User: How does this 89-residue minibinder sit on its target, a putative transposase helix-turn-helix domain protein from the Terrabacteria group?

Starting design: MKKKVEKAEKEFFDFINSVPALRKHLPKFKKAIKKYKSGKNKNITVLSLLALFKAIMEMNVDIDELEKNFKKFLEHLIKFLVFLKLDKR

Target: MNTVVQAYRFALDPTPTQEGALRSHCGAQRFAYNWGLAVVKANLDQRAAERSYGIGGDDLTPVVDWSAYSFRKHWNQIKEETAPWWAENSKEAYSSGVANLAAALSNWSTSRSGKRKGRRVGFPRFKGKRSALSCRFSTGAFGLADADRRHVRLPRIGIVRTHESTRKLARRVDAGTARIRSATVSLRRGRWFVSFSVQVRRAEPDTRTVDSPSVVGWISG

A model of the two together, with the target as the first chain:
Amino acid sequence: MNTVVQAYRFALDPTPTQEGALRSHCGAQRFAYNWGLAVVKANLDQRAAERSYGIGGDDLTPVVDWSAYSFRKHWNQIKEETAPWWAENSKEAYSSGVANLAAALSNWSTSRSGKRKGRRVGFPRFKGKRSALSCRFSTGAFGLADADRRHVRLPRIGIVRTHESTRKLARRVDAGTARIRSATVSLRRGRWFVSFSVQVRRAEPDTRTVDSPSVVGWISG
Amino acid sequence: MKKKVEKAEKEFFDFINSVPALRKHLPKFKKAIKKYKSGKNKNITVLSLLALFKAIMEMNVDIDELEKNFKKFLEHLIKFLVFLKLDKR
């Protein structure tokens, strides 16, 4: 059997309270992204200014690590002061925000060095309040709610009604042939959606490739 | 060098006072700087003062205006911190 990753998208019918929570999570993700970028810009500017005045060596302000792990660690150290409301949202919003920043910085860095195909990528910019509303959940209790095949579960938001049936996805999950890897909520043209990233097991073509063990699995890329 | 530190400090605090959302945080900022000047806190960086970043983010609805205001905040703060570091050498 092969596995592929497919997107399963459902329009949502949130209650007013749930819509508020959806907007709050998207705002939290944007805030963490912007906070991480502020940290990076401040560090770069401070070091440049220090060097321009002849400060160097051990007196120079240390570089900030641009990894998602380092950003998350720093966020946890300062979140109470910077965002006292942080606990109102799932931690996934903040983790995904800094992960998105780390990816943007990596894309810029590899573009600048010439190791990335395609057009030059500019340095990341802050996301304004009018930016597209989105939030990704990569861990935690997200997925399908089984009561009637018309609900999904999102951490801290709760059980949200879908416009479409989830039955096709639910059957694959129940059968063990699909696994939900992440959930992304977004607002488009006035309507909320959830998109699940789903690993789906498919029947293999009836061929035996050389070097395959007798076990069916992922084709690494 | 003390004259440059005093001027940069005044310019930074004048900037903070000129922005209503930042003004309310001024006591915290003054307290942190006082501890650094007295030697009770040897490590003050712009990162330790990013608690004020939230106020800048909430002042702005336009990405270009946000970028402009954050740049002005950093210019004033960093100039002051650099001169503090030079004065302590």
């Amino acid at each position: 059997m092969n596995t592929v990753v497919q997107a399963y998208r459902f329009a949502l019918d949130p209650t007013p309270t749930q819509e508020g929570a959806l907007r709050s999570h998207c705002g939290a993700q944007r805030f963490a992204y912007n906070w991480g970028l502020a940290v990076v810009k401040a560090n770069l500017d401070q070091r440049a200014a220090e060097r321009s005045y002849g400060i160097g060596g051990d007196d120079l302000t240390p570089v900030v690590d641009w990894s998602a792990y380092s950003f998350r660690k720093h966020w946890n150290q300062i979140k109470e002061e910077t965002a006292p409301w942080w606990a109102e949202n799932s931690k996934e919003a903040y983790s995904s925000g800094v992960a998105n920043l780390a990816a943007a910085l990596s894309n810029w860095s590899t573009s600048r060095s010439g190791k990335r195909k395609g057009r030059r990528v500019g340095f990341p910019r802050f996301k304004g309040k009018r930016s597209a509303l989105s939030c990704r959940f990569s861990t935690g209790a997200f997925g399908l709610a089984d009561a009637d095949r018309r609900h999904v579960r999102l951490p801290r938001i709760g059980i949200v009604r879908t416009h479409e049936s989830t039955r096709k996805l639910a059957r694959r999950v129940d059968a063990g042939t699909a696994r939900i890897r992440s959930a992304t909520v977004s607002l488009r043209r006035g309507r909320w959606f959830v998109s699940f990233s789903v690993q789906v097991r498919r029947a293999e073509p009836d061929t035996r490739t050389v070097d395959s063990p007798s076990v069916v699995g992922w084709i690494s890329g | 060098m003390k004259k440059k530190v005093e001027k940069a400090e005044k310019e930074f605090f004048d900037f903070i006072n000129s922005v209503p959302a930042l003004r309310k945080h001024l006591p915290k900022f003054k307290k942190a700087i006082k501890k650094y000047k007295s030697g009770k806190n040897k490590n003050i960086t712009v990162l330790s003062l990013l608690a004020l970043f939230k106020a800048i983010m909430e002042m702005n609805v336009d990405i270009d205006e946000l970028e402009k205001n954050f740049k002005k905040f950093l210019e004033h703060l960093i100039k002051f911190l650099v001169f503090l570091k030079l004065d302590k050498r």

Expert: The binder's third helix lies against target Phe31, Trp35 and Val39. Its fourth runs from the target loop around Phe126, along a helix, to target Tyr53 and Ile55. All structures and binding effects here are computed, not measured.

User: Binder Glu67 forms salt bridges with target Lys41 and Arg125. Binder Lys85 pairs with target Glu50 and hydrogen-bonds to Thr61 and the Asp59 backbone. What's the verdict on E67Q with K85V?

Expert: Unfavorable: much weaker predicted binding, with no reliable placement on the target. Losing both charges probably matters, though their effects can't be separated.

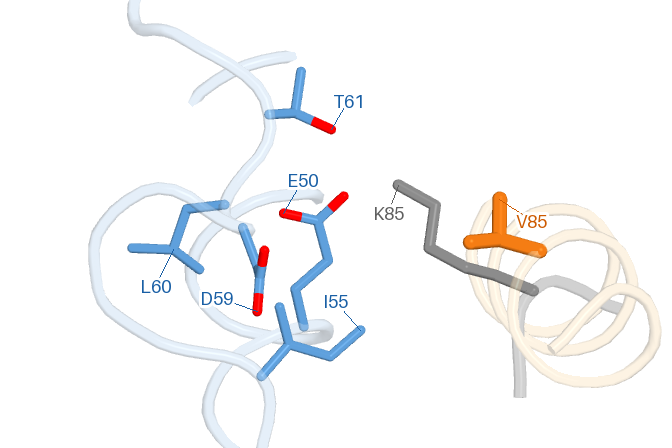
K85V near target Glu50, Asp59 and Thr61, with the old side chain gray, the new one orange and target residues blue. The close-ups each come from a single predicted structure, whose polar contacts are dashed; the text goes by what most predictions agree on, which may be fewer bonds.

User: Binder Phe53 rests on target Asn34, Trp35, Ala38 and Phe126. Is F53V expected to increase affinity?

Expert: No; no real change is expected. Valine touches target Phe31, Asn34 and Trp35, and although some neighboring contacts disappear, the ring seems dispensable.

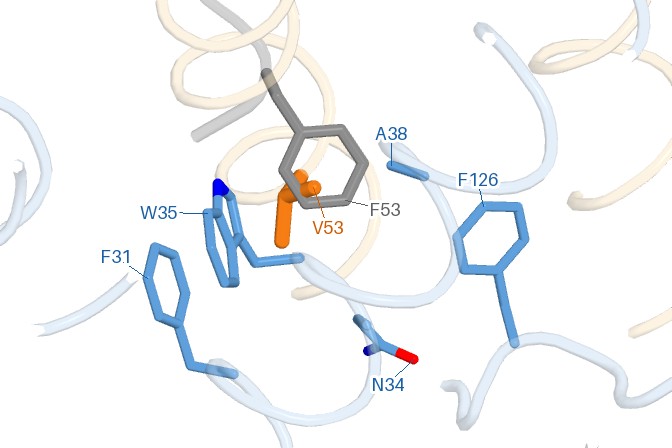
F53V beside target Phe31, Asn34 and Trp35.

User: Binder Phe83 touches target Tyr53. With F83D, plus K85L at the lysine that pairs with target Glu50, is the binder stronger or weaker?

Expert: Far weaker, by prediction. No dependable pose emerges. Aspartate likely suits the aromatic neighbor poorly, and leucine cannot make lysine's polar bonds.

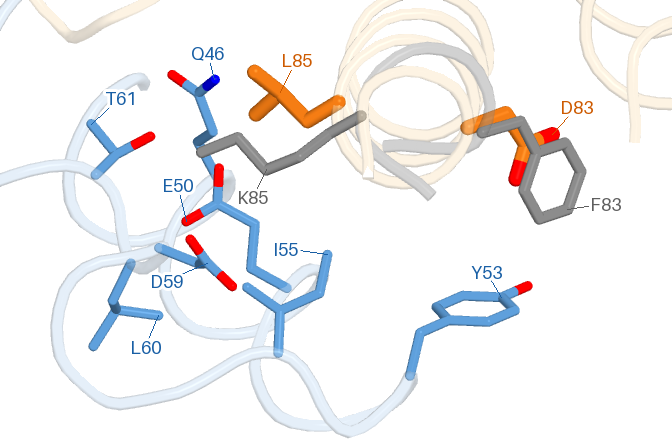
K85L and F83D overlaid on the earlier pose, near target Glu50, Tyr53 and Thr61.

User: Would swapping the current lead, still the starting design, for F83M with K85Y at those same sites improve our hit?

Expert: No, a predicted setback. Methionine still touches target Tyr53, but tyrosine keeps only lysine's contact with target Ile55, and the binder shifts. The missing polar bonds are a plausible cause.

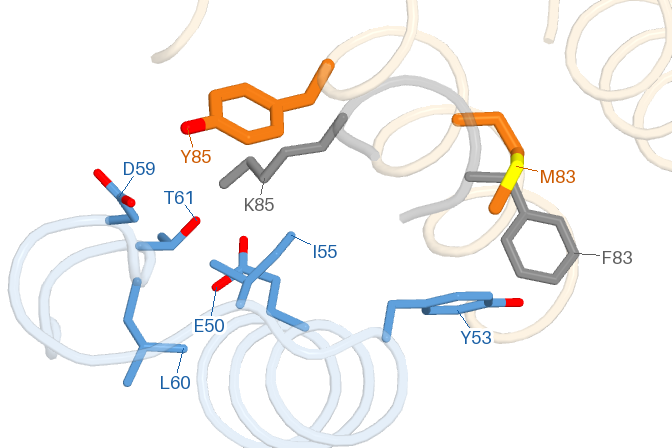
K85Y and F83M near target Glu50, Tyr53 and Ile55.

User: Binder Val82 sits against target Ala49, Glu50 and Tyr53. What's the verdict on V82R with F53Q, which replaces the ring beside target Trp35?

Expert: Unfavorable: computed binding is much weaker, and the pose is uncertain. Arginine may be too long and polar for valine's site, but the glutamine could also contribute.

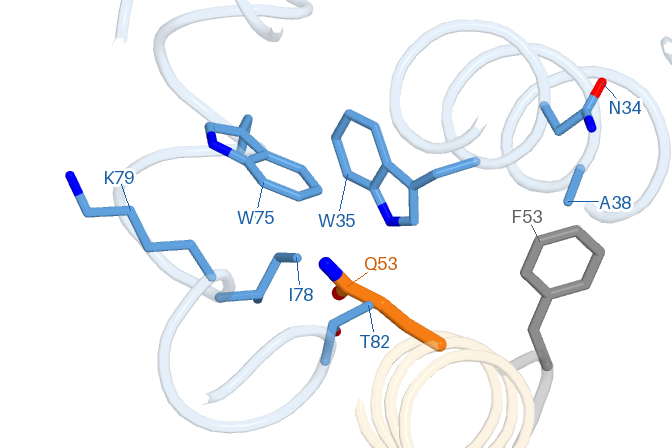
F53Q superimposed on the earlier pose, near target Asn34, Trp35 and Ala38.

User: Binder Ile63 lies on target Arg125, Phe126 and Lys127, and binder Leu74 on target Ala42. Should I63F with L74K increase affinity?

Expert: No; a decrease is expected. Lysine gains a salt bridge to target Asp45, but phenylalanine only grazes the loop, and binder Glu67 loses its bridge to target Arg125. Poorer loop packing may outweigh the new pairing.

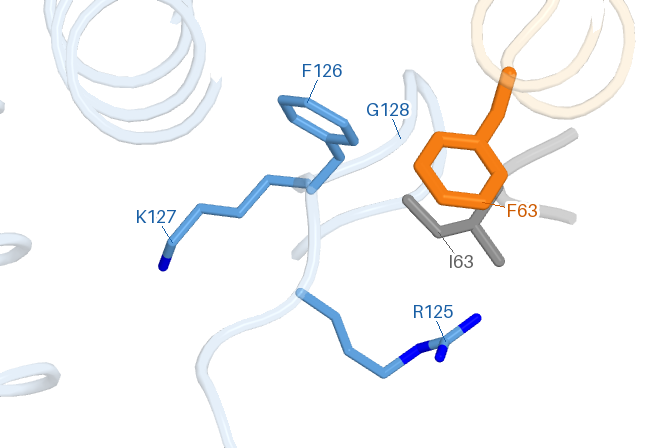
I63F beside the target loop from Arg125 to Gly128.

User: Binder Phe70 contacts target Ala38, Lys41 and Phe126, while binder Ile78 contacts target Asp45 and Gln46. Stronger or weaker with F70N and I78Q?

Expert: Weaker, as modelled. The pose moves, and glutamine keeps isoleucine's partners, but asparagine reaches only target Phe126. It is probably too small and polar to span the target's helix and loop.

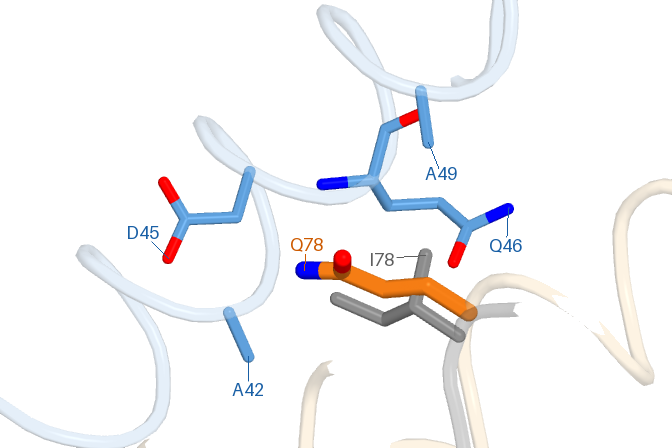
I78Q beside target Asp45 and Gln46.

User: Would I78L at that site, with K85Y again replacing the partner of target Glu50, improve on the current lead?

Expert: No, a setback is predicted. Leucine retains target Asp45 and Gln46, while tyrosine touches only target Ile55 in a shifted pose. Every design replacing binder Lys85 fares worse, which implicates its polar bonds, although none changes it alone.

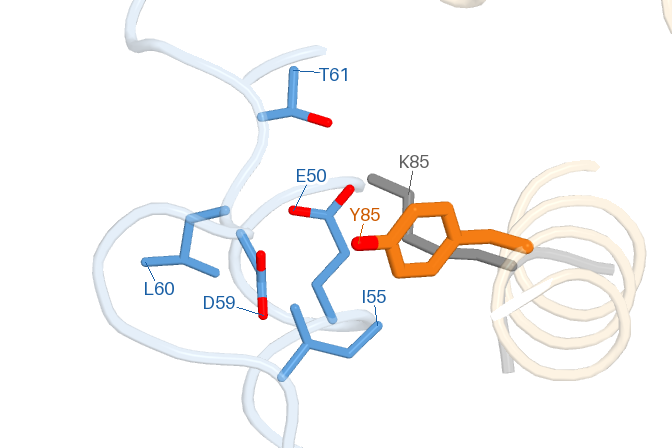
K85Y near target Glu50, Ile55 and Thr61.

User: Binder Asp64 forms a salt bridge with target Arg125. What's the verdict on D64E?

Expert: Indifferent: no real change in predicted binding. The longer glutamate hardly meets that arginine, suggesting this bridge adds little, as is common where water competes for the charges.

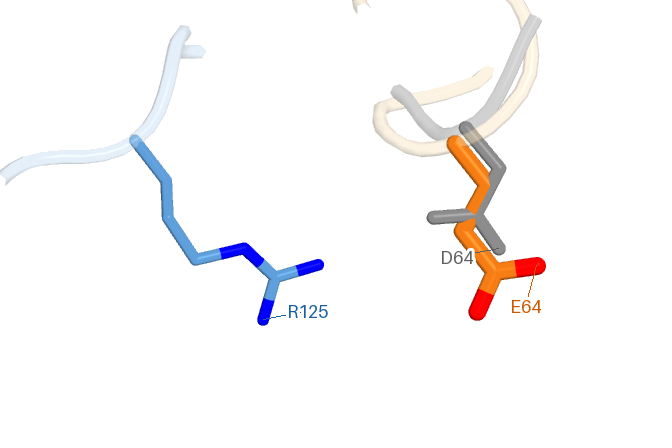
D64E beside target Arg125.

User: Is V82I, at the binder valine against target Ala49, Glu50 and Tyr53, expected to increase affinity?

Expert: Yes, an increase is expected, and this design becomes the current lead. Isoleucine keeps those partners, and its extra carbon may fill the site better. The binder also shifts, pairing its Lys35 with target Glu81. Similar shifts occur in poorer designs, so movement alone doesn't explain the gain.

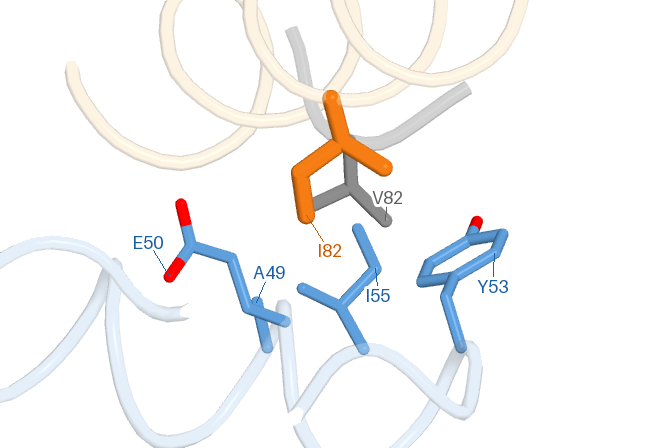
V82I against target Ala49, Glu50 and Tyr53.

User: Binder Ile44 just brushes target Gln77 and Ile78. Would adding I44V make a stronger or weaker binder?

Expert: Neither; the prediction is comparable to before. Valine skims the same residues, so trimming a carbon probably sacrifices little packing.

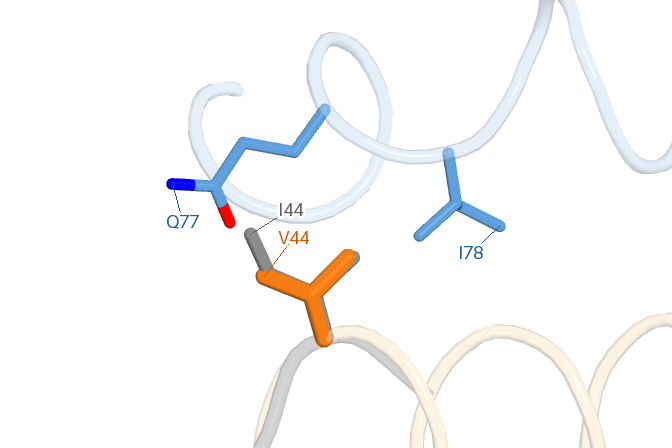
I44V near target Gln77 and Ile78.

User: Binder Ala32, in the second helix, has no stable target contact, and binder Lys54 lies on target Asn34, Ala38 and Phe126. Would A32Y with K54I improve our hit?

Expert: Yes, a predicted improvement, and both join V82I in the current lead. Tyrosine reaches target Glu81, and isoleucine adds target Phe31 to lysine's partners. A nonpolar side chain plausibly suits the two phenylalanines, but either mutation could supply the gain.

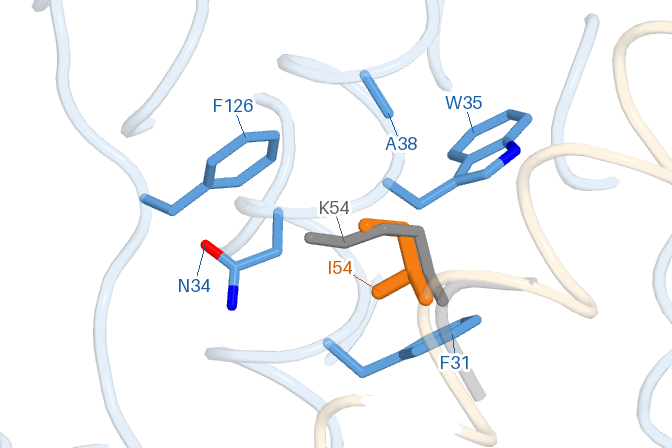
K54I among target Phe31, Asn34, Ala38 and Phe126.

User: Binder Glu58 now pairs with target Arg30, touches Phe31 and hydrogen-bonds to Asn34. Binder Arg89 pairs with target Asp59. What's the verdict on E58L with R89K?

Expert: Indifferent: computed binding is about the same. Lysine preserves the bridge to target Asp59, and leucine rests on target Phe31 and Asn34. Glutamate's polar bonds may be worth little here.

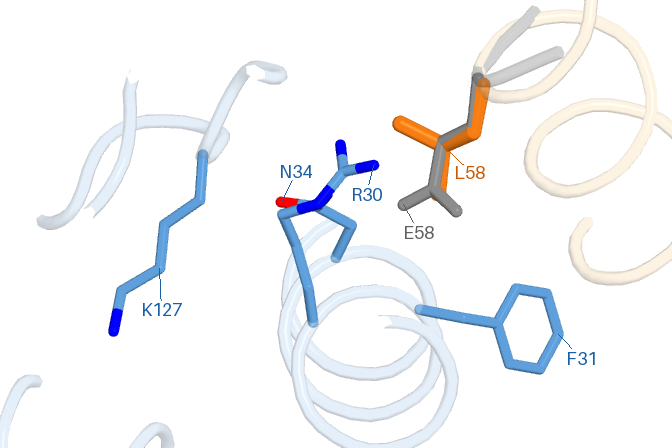
E58L beside target Arg30, Phe31 and Asn34.

User: Binder Leu50 covers target Ala38, Val39 and Ala42, while binder Val61, in a loop, grazes target Lys129. Should L50W with V61G raise affinity?

Expert: No; a decrease is expected. Tryptophan loses target Ala38, and glycine remains at the margin. The ring may fit poorly against the helix, or glycine may loosen the binder's loop.

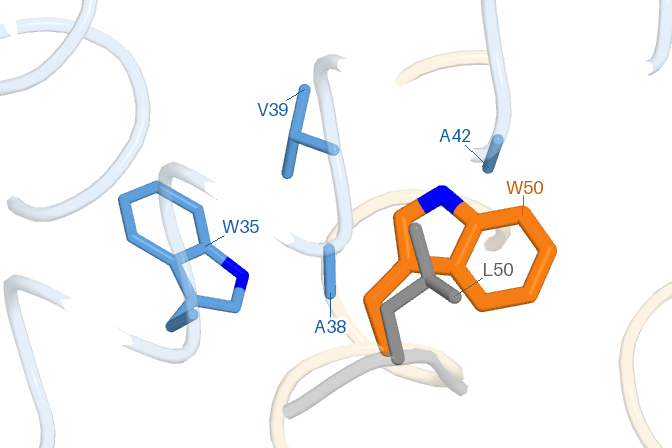
L50W near target Ala38, Val39 and Ala42.

User: Binder Ala51 touches target Trp35, and binder Ile78 still meets target Asp45 and Gln46. Stronger or weaker with A51W and I78K?

Expert: Weaker, by prediction. Tryptophan reaches a broad patch including target Phe31, Trp35, Trp75 and Trp85, while lysine bridges to target Asp45 and leaves Gln46. The added contacts don't explain the decline; crowding or the cost of burying a charge might.

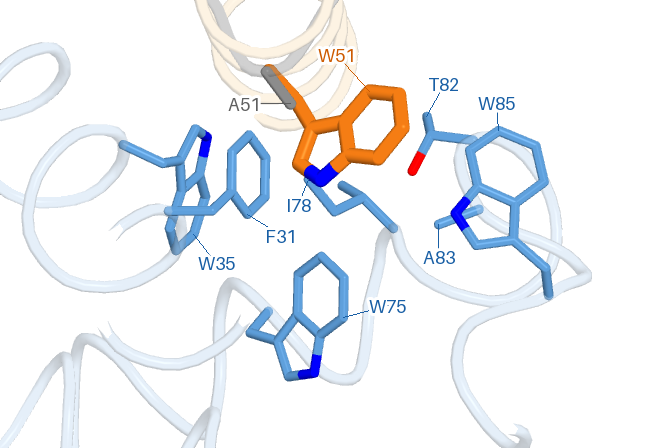
A51W among target Phe31, Trp35, Trp75 and Trp85.

User: Would E58A alone, removing the binder glutamate bonded to target Arg30 and Asn34, improve on the current lead?

Expert: No, it's predicted to be a lateral change. Alanine has only a glancing contact with target Arg30, further suggesting that those bonds are optional.

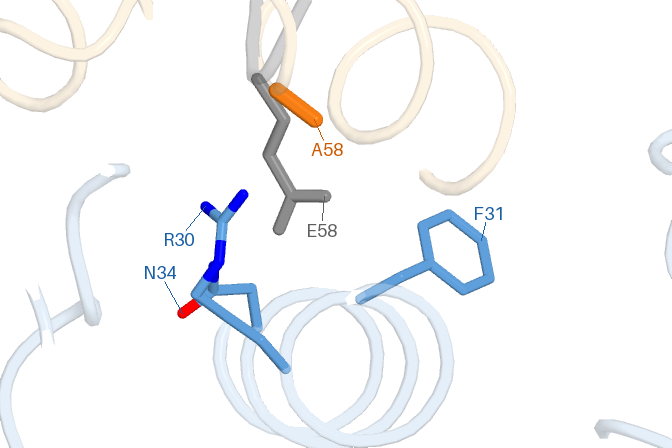
E58A near target Arg30, Phe31 and Asn34.

User: Binder Leu66 leans on target Phe126. What's the verdict on L66F?

Expert: Indifferent: modelled binding is similar. The new ring meets target Phe126, but binder Ile54 loses its contact there, so packing may simply be redistributed.

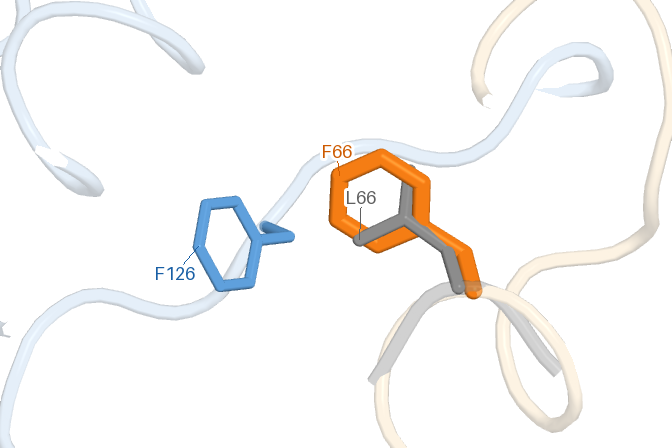
L66F beside target Phe126.

User: Is A51V, at the binder alanine touching target Trp35, expected to increase affinity?

Expert: No; no real change is expected. Valine adds target Phe31, Ile78 and Thr82, so there appears to be room for it, but filling that room brings no evident benefit.

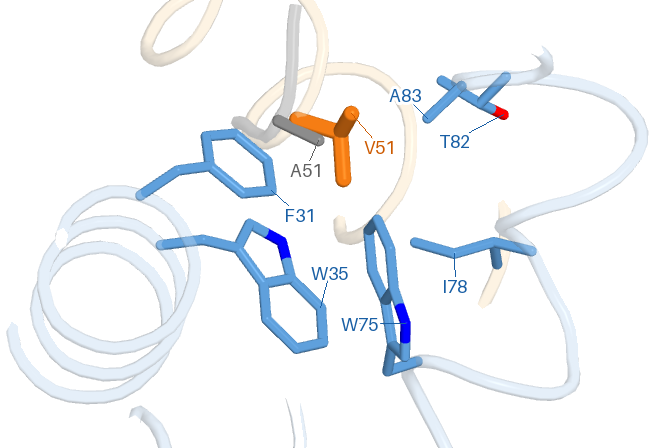
A51V among target Phe31, Trp35, Ile78 and Thr82.

User: Which design comes out best overall?

Expert: The one carrying A32Y, K54I and V82I, which is predicted to bind far better than the start.

Its sequence: MKKKVEKAEKEFFDFINSVPALRKHLPKFKKYIKKYKSGKNKNITVLSLLALFIAIMEMNVDIDELEKNFKKFLEHLIKFLIFLKLDKR

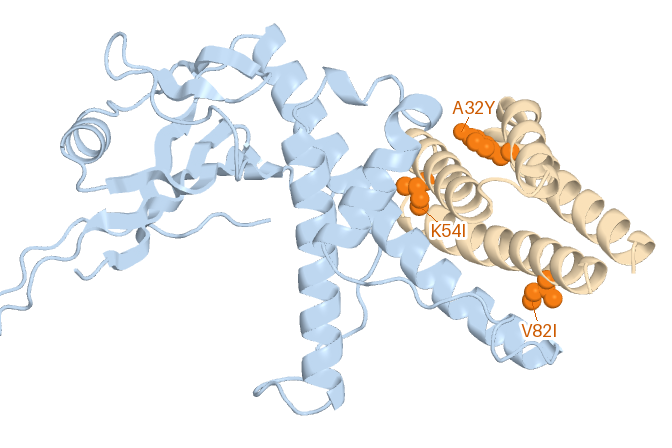
The final complex, with the target pale blue, the binder pale orange and the side chains changed by A32Y, K54I and V82I as orange spheres.

User: What does this target want from a binder?

Expert: The predictions favor medium-sized nonpolar side chains along the target helix from Phe31 to Tyr53. The clearest case is binder Ile82, against target Ala49, Glu50 and Tyr53. Binder Ile54, between target Phe31 and Phe126, is favored together with binder Tyr32 on target Glu81.

Paired mutations also support keeping the binder's Leu50, Leu74 and Ile78 along that helix, and its Ile63 and aromatic Phe70 against target Phe126. The best-supported polar anchor is binder Lys85, whose long, positive side chain reaches target Glu50, Asp59 and Thr61. Binder positions 44, 53, 58, 64, 66 and 89 tolerate the substitutions tried, and 51 accepts alanine or valine.

The predictions disfavor designs that remove that lysine, put charges at binder positions 74, 78, 82 or 83, or place large rings at 50, 51 or 63, though each warning rests on paired mutations. Extra contacts or salt bridges alone do not ensure stronger predicted binding.